The target, a host attachment protein from Flavobacterium (possibly a single domain of it): MKNWKKQTGVWIDSSEAVIITLFDGGENVTEIKSGIYYDDEIDKGASSRYGQEAHHYKYGKQNNNQLDHFLDNVISQVKESDELFIFGPAETKTKLHQKIYDEHLIDYRKLKSVQATNKMTPSEILANVKEFYKN

The starting binder, a nanobody: QVQLVESGGGLVQAGGSLRLSCAASGSIFRIEVMGWYRQAPGKQREVVATSTRKGNPFYADSVKGRFTISRDNDKNTVDLQMNNLKPEDTADYYCRADVLDSGENINPYWGQGTQVTVSS

The two are predicted to dock like this:
């Protein structure tokens, strides 16, 4: 008897996750925003007369609670998946992997890979998920 | 390329003990998780115990209180102390490691397995 697997890919960085689940006849796409401001601002010019230190961190890291909430939300979206593939450009993918194991939230056999990638458009993300699960 | 080698399996009487050991070698930047899984004939492979790099253990309900996982991050080894063994613990036991490489990828690797047989 043929069973249809729910094959899920999660693209994740410091600001968002895009969750794609492939199933018979289509795909489901969900986007989750982290709400976290990271210090990837480029304005650290030593020549700034306004005061270089005042612009070092505009929002500060809000930090473990927001990250935990974001990762919990992502995990909640994939609990019913049969297979899981995680990818992205930032440390967030590694932290998601750690949280899955630390909290025992998903059958570990489901996790197929965590891969480093560049930042991707939504269409590139979908294509990458389809390519990963291509037999 | 990563290789996992298990040892310590064998035949033991019910109520007895065994200690399984697994060593990882190869192109390893860091191992995020190591653990033990088992598969009895005709059944799916199931988790037995895992340990994160920080040493947080997980145990399947069927083995809690009888099995203890321990991990040496410097040697990239994981051990499973199995006490008060029961016939239903009879299975092939597989080591698994989720390995971070220098390219920031995490992939699972499996050992070839070691047989544990518990006689009544």
């Amino acid at each position: 008897m043929k069973n249809w697997k729910k094959q899920t890919g999660v693209w994740i960085d410091s600001s968002e996750a895009v969750i794609i689940t492939l199933f018979d006849g289509g795909e489901n796409v969900t986007e989750i925003k982290s709400g976290i401001y990271y210090d990837d601002e480029i304005d650290k010019g030593a020549s700034s007369r306004y005061g270089q230190e005042a612009h070092h961190y505009k929002y500060g890291k809000q930090n473990n609670n927001q990250l935990d909430h974001f990762l919990d939300n992502v995990i909640s979206q994939v609990k019913e998946s049969d297979e899981l593939f995680i990818f992205g450009p930032a440390e967030t993918k590694t932290k998601l992997h750690q949280k899955i194991y630390d909290e025992h939230l998903i059958d570990y056999r489901k996790l197929k890979s965590v891969q480093a990638t560049n930042k991707m458009t939504p269409s590139e993300i979908l294509a990458n998920v389809k390519e990963f699960y291509k037999n | 390329q990563v290789q996992l080698v298990e040892s310590g399996g064998g035949l033991v009487q019910a109520g007895g003990s065994l200690r399984l050991s697994c060593a990882a070698s190869g192109s390893i930047f860091r191992i995020e998780v190591m653990g033990w899984y088992r598969q009895a004939p005709g059944k799916q492979r199931e988790v037995v115990a895992t340990s994160t790099r920080k040493g947080n253990p997980f145990y399947a309900d069927s083995v809690k209180g009888r099995f203890t996982i321990s991990r040496d991050n410097d040697k990239n080894t994981v051990d499973l102390q199995m006490n008060n063994l029961k016939p239903e613990d009879t299975a092939d036991y597989y080591c698994r490691a989720d390995v971070l490489d220098s390219g920031e990828n995490i992939n699972p690797y499996w050992g070839q397995g070691t047989q544990v047989t518990v006689s009544s």

The site spans a helical stretch of the target from Glu91 to Asp102, a loop bearing His104, the helical Tyr108 and Arg109, and a strand from Ser113 to Ala116. The binder's CDR3 lies along the strand and reaches His97 and Tyr101, with CDR1, CDR2 and framework residues completing the interface. Each chain is numbered sequentially, without an antibody scheme. All structures and changes in binding here come from computation, not measurement. Each variant is made from the best design so far, the parent.

## P108F

In the binder's CDR3, Pro108 rests against target Lys112. Is predicted binding preserved, improved or reduced following P108F?

Improved, and this variant becomes the parent. Phe108 covers target Leu111, Lys112 and Ser113, so the larger ring probably buries surface that proline cannot reach. Elsewhere, binder Thr52 gains a hydrogen bond to target Asp102, while Arg96 loses its bonds to the target backbone.

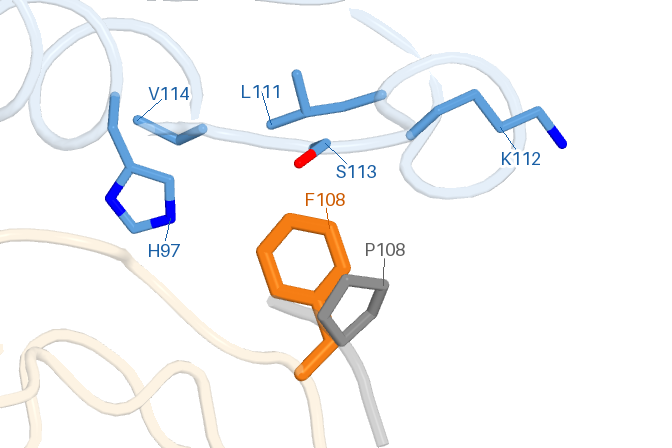
P108F, with the old side chain gray, the new one orange, and target residues including Leu111, Lys112 and Ser113 blue. Here and below, any dashes link polar atoms that lie close in one sampled model; the description keeps to bonds found in a majority of the models.

## R53K, R96K and F108L

Besides the new ring, consider binder Arg53 in CDR2, which grazes target Gln98, and Arg96 in CDR3, which hydrogen-bonds to target Tyr101. How do R53K, R96K and F108L affect the thermodynamic favourability of binding?

It is predicted to go down. Lys96 keeps the bond, but Lys53 finds no steady partner and Leu108 reaches only target Lys112. Reduced packing is a plausible cause, though the substitutions are not separated.

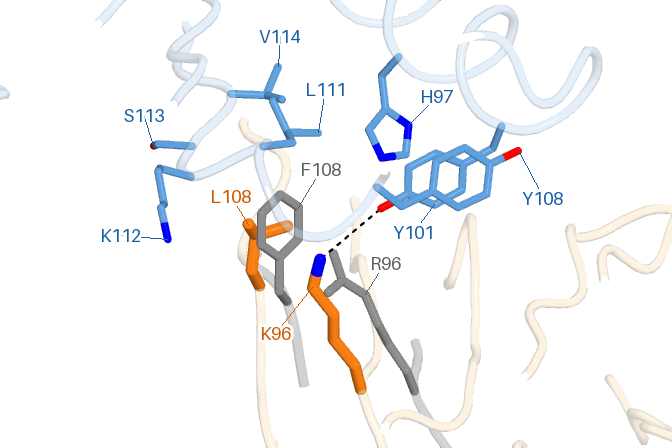
F108L and R96K beside target Tyr101, Leu111, Lys112 and Ser113.

## R53S, R96F and E104P

Take binder Arg53 and Arg96 again, along with CDR3's Glu104, which forms a salt bridge with target Lys93. If we introduce R53S, R96F and E104P, should we expect improvement?

No, expect a large decline. The variant cannot be placed reliably on the target, so no contacts explain the result. In principle, phenylalanine cannot make arginine's hydrogen bond, and proline may distort the loop.

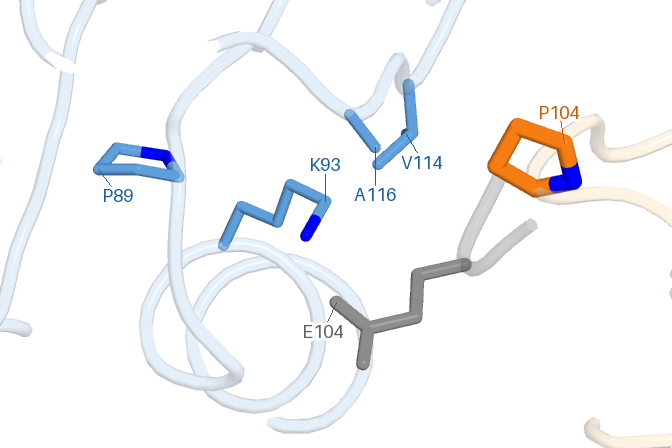
E104P with target Pro89, Lys93, Val114 and Ala116.

## F58H

Phe58, in the binder's CDR2, lies against target His104. Which is predicted to bind more tightly, the F58H variant or the parent?

Neither; they look equivalent, and the parent stays. His58 keeps the packing and adds a hydrogen bond to His104, but binder Thr52 loses hold of target Asp102. The gain and loss may cancel.

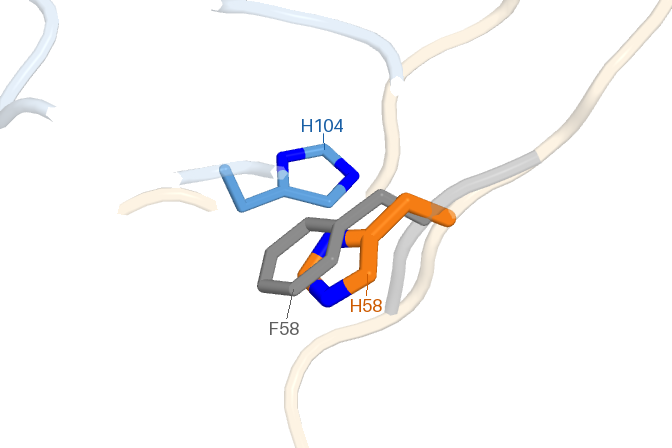
F58H beside target His104.

## N56R, F58H and N105Y

Binder Asn56 in CDR2 hydrogen-bonds to target Asp102, and Asn105 in CDR3 to the backbone of target Ala116. With N56R and N105Y alongside F58H, would you call the result stronger or weaker?

Much weaker, by prediction. His58 behaves as before, Arg56 hardly reaches Asp102, and Tyr105 trades its bond for packing against target Gln115. The salt bridge to target Lys93 also goes. Since F58H alone changes little, suspicion falls on replacing the asparagines.

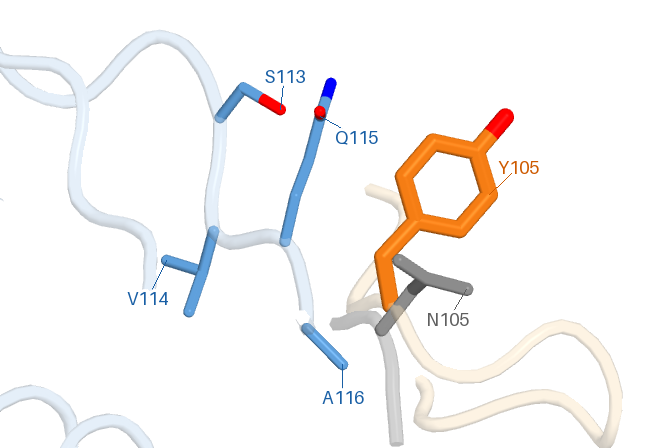
N105Y beside target Val114, Gln115 and Ala116.

## E32L

In the parent's CDR1, Glu32 only brushes target Thr94, His97 and Gln98. Is E32L worth making?

Probably, yes: a gain in binding is predicted, and the substitution is carried forward. Leu32 settles against Thr94 and His97 with no other contact changing. A nonpolar side chain likely suits this helix face better than a carboxylate, which is costly to strip of water.

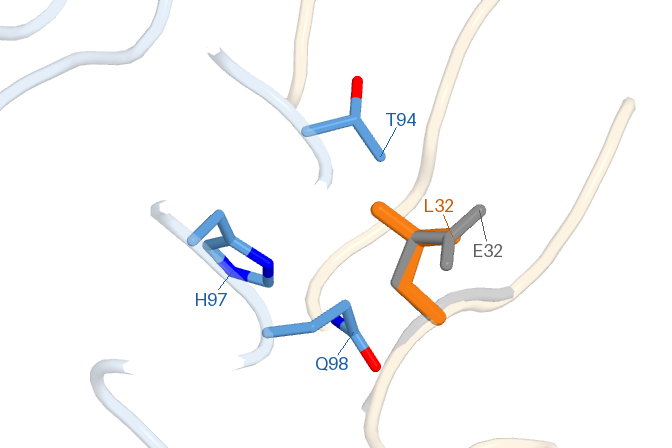
E32L beside target Thr94, His97 and Gln98.

## V33T, T50Y and G103S

Binder Val33 in CDR1 and Thr50 in CDR2 touch target Tyr101, while Gly103 in CDR3 skims target Ala116. Do V33T, T50Y and G103S preserve, improve or reduce binding?

They improve predicted binding, and all three enter the parent. Tyr50 packs against Tyr101 and hydrogen-bonds to its backbone and to target His104. Thr33 and Ser103 behave much like their predecessors, and binder Asp98 stops packing against Tyr101. Tyrosine's reach may help, but this variant cannot assign the credit.

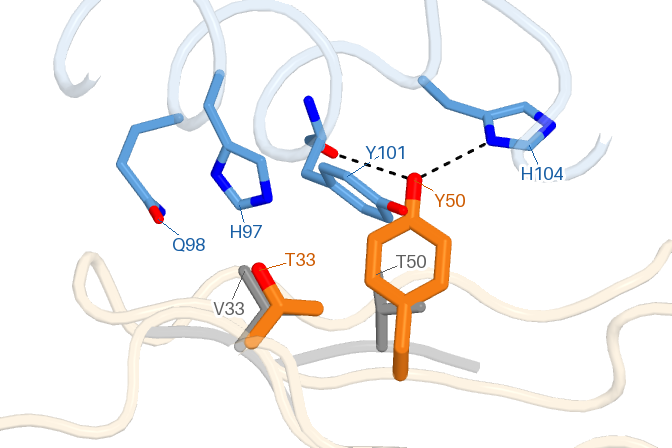
V33T and T50Y beside target His97, Gln98, Tyr101 and His104.

## L32N, F58Q and N105V

Binder Leu32 now covers target Thr94, His97 and Gln98, while Phe58 and Asn105 still hold target His104 and Ala116. What do L32N, F58Q and N105V do to the favourability of binding?

It falls steeply in the prediction. Asn32 and Val105 make only glancing contact, and Gln58 exchanges ring packing for a bond to the backbone of target Asp102. Several separate losses probably add up.

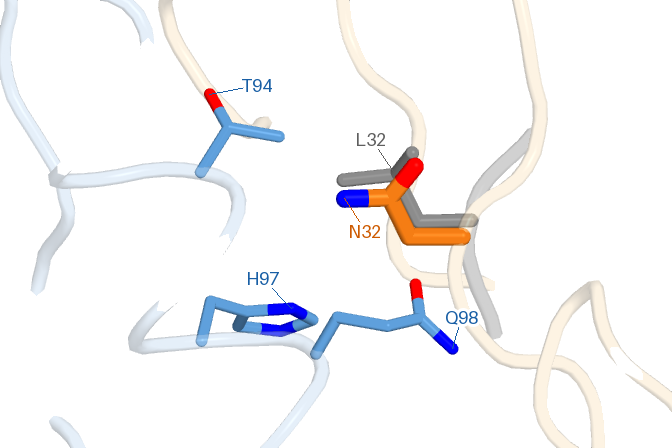
L32N beside target Thr94, His97 and Gln98.

## N105I

Now consider binder Asn105 alone, with its bond to the backbone of target Ala116. Should we expect N105I to improve the binder?

No, expect a decline. Ile105 leans on target Gln115, but the bond is gone, as is binder Glu104's backbone bond to target Lys93. As with tyrosine and valine here, a hydrophobic side chain seems a poor replacement for an amide that pairs with backbone.

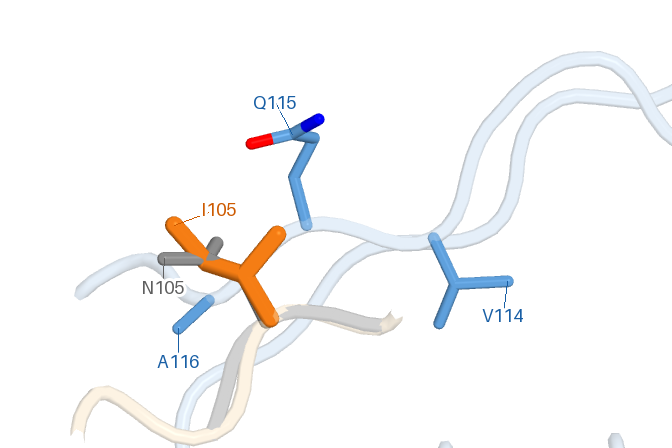
N105I beside target Val114, Gln115 and Ala116.

## F58T, E104W and F108Y

Binder Phe58 meets target His104, binder Glu104 pairs with target Lys93, and binder Phe108 covers target Leu111 to Ser113. Which binds more tightly, the parent or a variant with F58T, E104W and F108Y?

The parent, by a wide predicted margin. Thr58 loses His104, and so does binder Tyr50. Trp104 swaps the salt bridge for packing against target Glu91, and the binder's new Tyr108 bonds to Leu111's backbone but packs only against Lys112. New contacts with target Gln98 apparently cannot compensate.

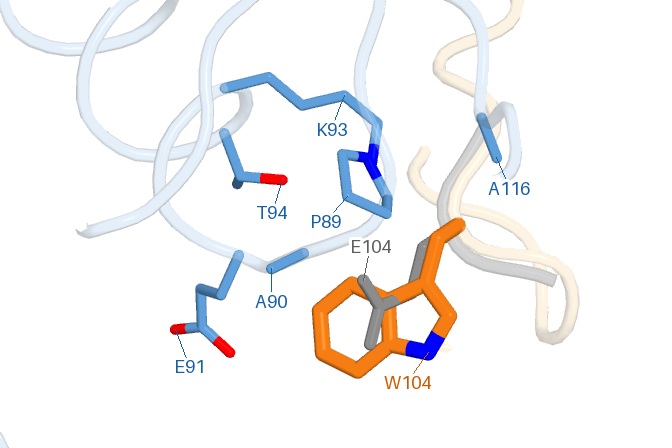
E104W beside target Glu91, Lys93 and Thr94.

## Y50I

Binder Tyr50 sits against target Tyr101 and hydrogen-bonds to its backbone and to target His104. Would Y50I give a stronger or weaker binder?

Weaker, as modelled. Ile50 still touches Tyr101 but has no hydroxyl. The missing hydrogen bonds probably outweigh a new one from binder Asn56's backbone to His104, though the ring has gone too.

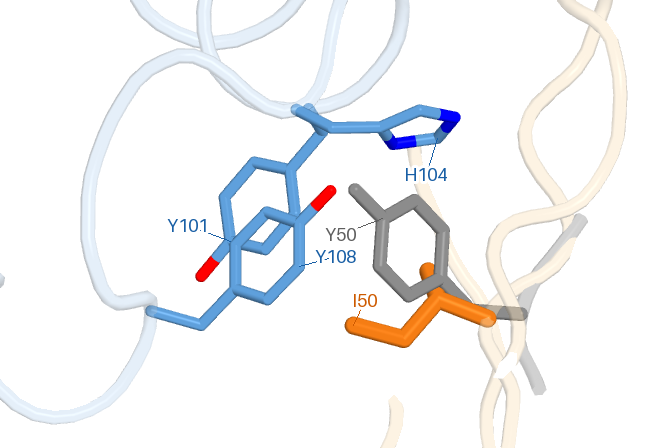
Y50I beside target Tyr101, His104 and Tyr108.

## Y50I, T52I and I106L

Near Tyr50, binder Thr52 touches target Tyr101 and hydrogen-bonds to Asp102. In CDR3, Ile106 fits against target Thr94, His97 and Val114. Are Y50I, T52I and I106L worth making together?

Probably not; binding is predicted to fall sharply. Ile50 has no lasting contact, Ile52 packs without the hydrogen bond, and Leu106 loses Thr94, as does binder Leu32. The drop exceeds that of Y50I alone, suggesting that the other substitutions add to the cost.

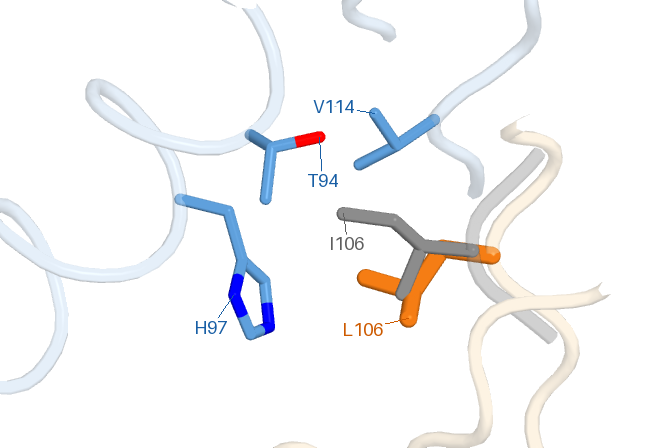
I106L beside target Thr94, His97 and Val114.

## Y50F

Y50F keeps the binder's ring beside target Tyr101 and removes only the hydroxyl that bonds to that residue's backbone and to target His104. Is binding preserved, improved or reduced?

Reduced, in the prediction. Phe50 packs widely, against target Tyr101, His104 and Tyr108, yet the hydroxyl's bonds vanish, along with framework contacts from binder Gln44, Arg45 and Trp110. The ring alone appears insufficient.

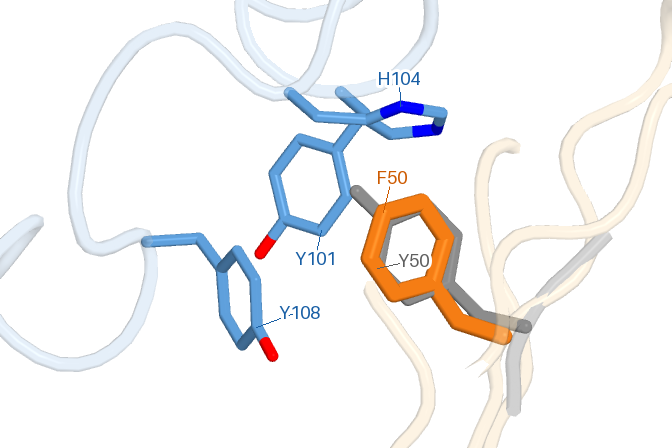
Y50F beside target Tyr101, His104 and Tyr108.

## T33S, Y50V and L100Y

Binder Thr33 and Tyr50 meet target Tyr101, and Leu100 in CDR3 touches target Thr94. How does the favourability of binding respond to T33S, Y50V and L100Y?

It is computed to drop a long way. Ser33 and Tyr100 keep those partners, while Val50 touches target Tyr101 and Tyr108 without hydrogen bonding. This fits a need for the hydroxyl at position 50, although the other substitutions may contribute.

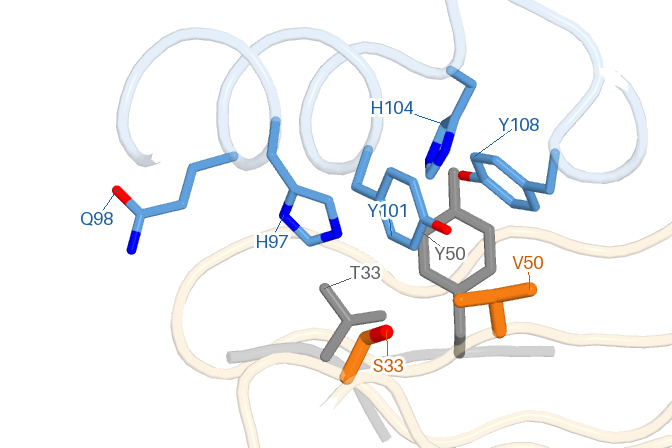
Y50V and T33S beside target Tyr101, His104 and Tyr108.

## T33I, Y50G and F108Q

Return to binder Thr33 and Tyr50 on target Tyr101, and add binder Phe108 on target Leu111 to Ser113. Should we expect improvement from T33I, Y50G and F108Q?

No, a large decline is expected. Ile33 additionally reaches target His97, but Gly50 has no side chain to offer and Gln108 scarcely meets the surface the ring covered. Removing aromatic packing from separate parts of the site is the likely cost.

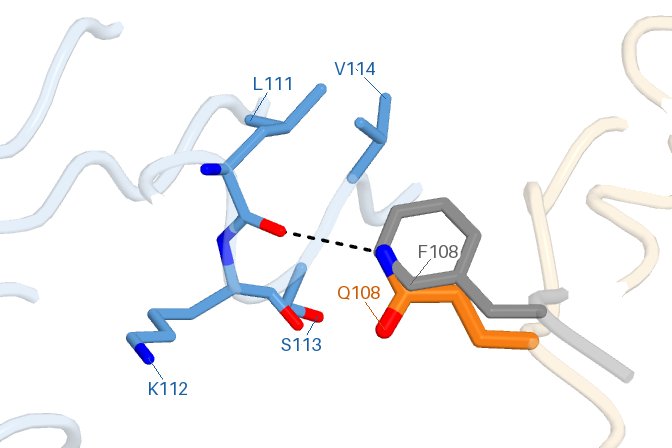
F108Q beside target Leu111, Lys112 and Ser113.

## I106L

Binder Ile106 nestles against target Thr94, His97 and Val114, its backbone hydrogen-bonded to that of Val114. Compare I106L alone with the parent: which binds more tightly?

The parent is predicted to. Leu106 keeps the backbone bond and the other packing but loses Thr94, despite being the same size. The position of the branch probably governs the fit, and a new bond from binder Thr33 to target Gln98 does not make up the difference.

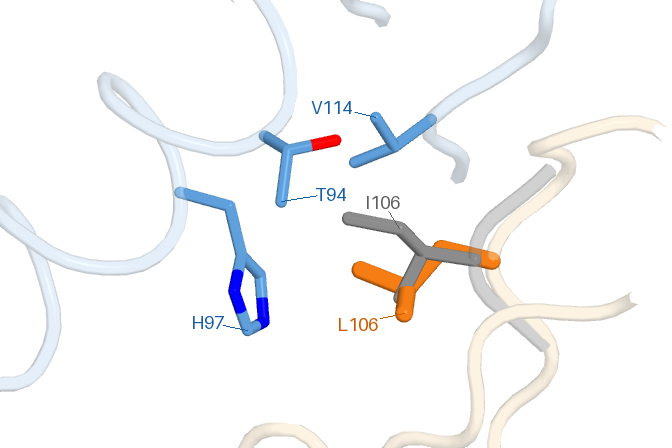
I106L with target Thr94, His97 and Val114.

## E104M

Binder Glu104 holds target Lys93 through a salt bridge and a hydrogen bond from its own backbone. Would E104M make the binder stronger or weaker?

Neither; predicted binding is comparable, and the parent stays. Met104 keeps the backbone bond and lies against target Glu91. Either the salt bridge contributes little or the new packing replaces it.

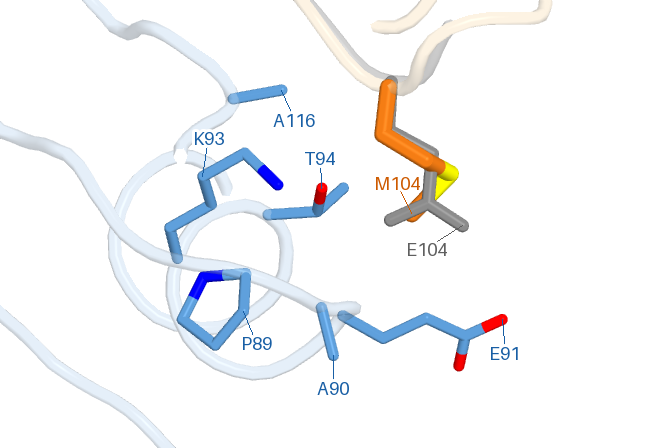
E104M beside target Glu91, Lys93 and Thr94.

## T52F, K54R and I106L

In the binder's CDR2, Thr52 hydrogen-bonds to target Asp102 and Lys54 forms a salt bridge with it, while Ile106 in CDR3 spans the target's helix and strand. Is combining T52F, K54R and I106L worthwhile?

Probably not; a large loss of binding is predicted. Phe52 touches target Gln98, Tyr101 and Asp102 without a hydrogen bond, Arg54 holds no stable contact, and Leu106 again misses target Thr94. Depriving Asp102 of these polar partners likely compounds the cost of I106L.

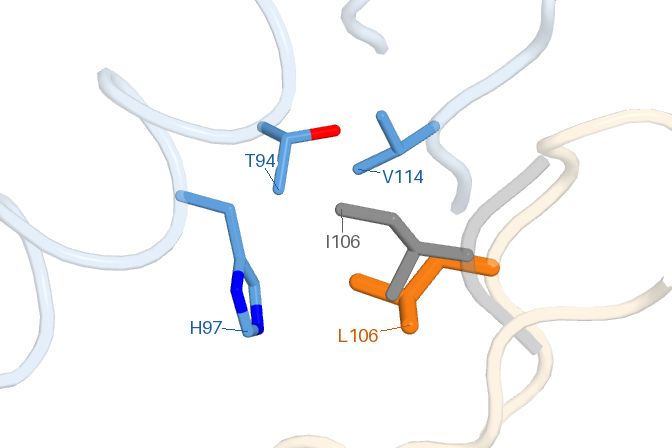
I106L near target Thr94, His97 and Val114.

## What the target asks of a binder

The best design carries E32L, V33T, T50Y, G103S and P108F, and is predicted to bind far better than the start, with a confidently modelled interface.

Its sequence: QVQLVESGGGLVQAGGSLRLSCAASGSIFRILTMGWYRQAPGKQREVVAYSTRKGNPFYADSVKGRFTISRDNDKNTVDLQMNNLKPEDTADYYCRADVLDSSENINFYWGQGTQVTVSS

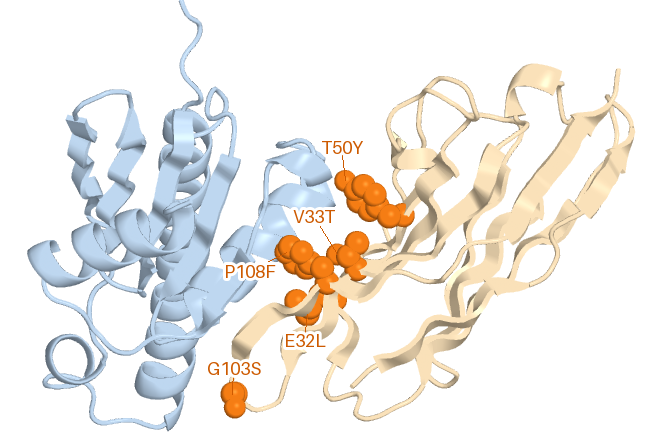
The whole final complex, with the target pale blue, the binder pale orange and side chains that differ from the start as orange spheres.

Along the target's helix, the predictions favor a nonpolar leucine at binder position 32, against Thr94 and His97, and a tyrosine at 50, whose hydroxyl links target Tyr101 and His104. They also favor keeping binder Thr52 and Lys54 as polar partners for target Asp102, though that evidence comes from combined substitutions. Binder Arg96 and Asp98 hydrogen-bond to target Tyr101, but neither is tested alone.

Along the strand, they favor asparagine at binder position 105 for the backbone of target Ala116, isoleucine at 106 to bridge target Thr94 and Val114, and phenylalanine at 108 to cover target Leu111 to Ser113. Binder position 58 tolerates histidine and 104 tolerates methionine, with no predicted gain.

The predictions discourage trading the hydrogen bonds at binder positions 50 and 105 for packing alone, making 32 polar, or shrinking the ring at 108. Even substitutions that look conservative, such as Y50F and I106L, are expected to weaken binding.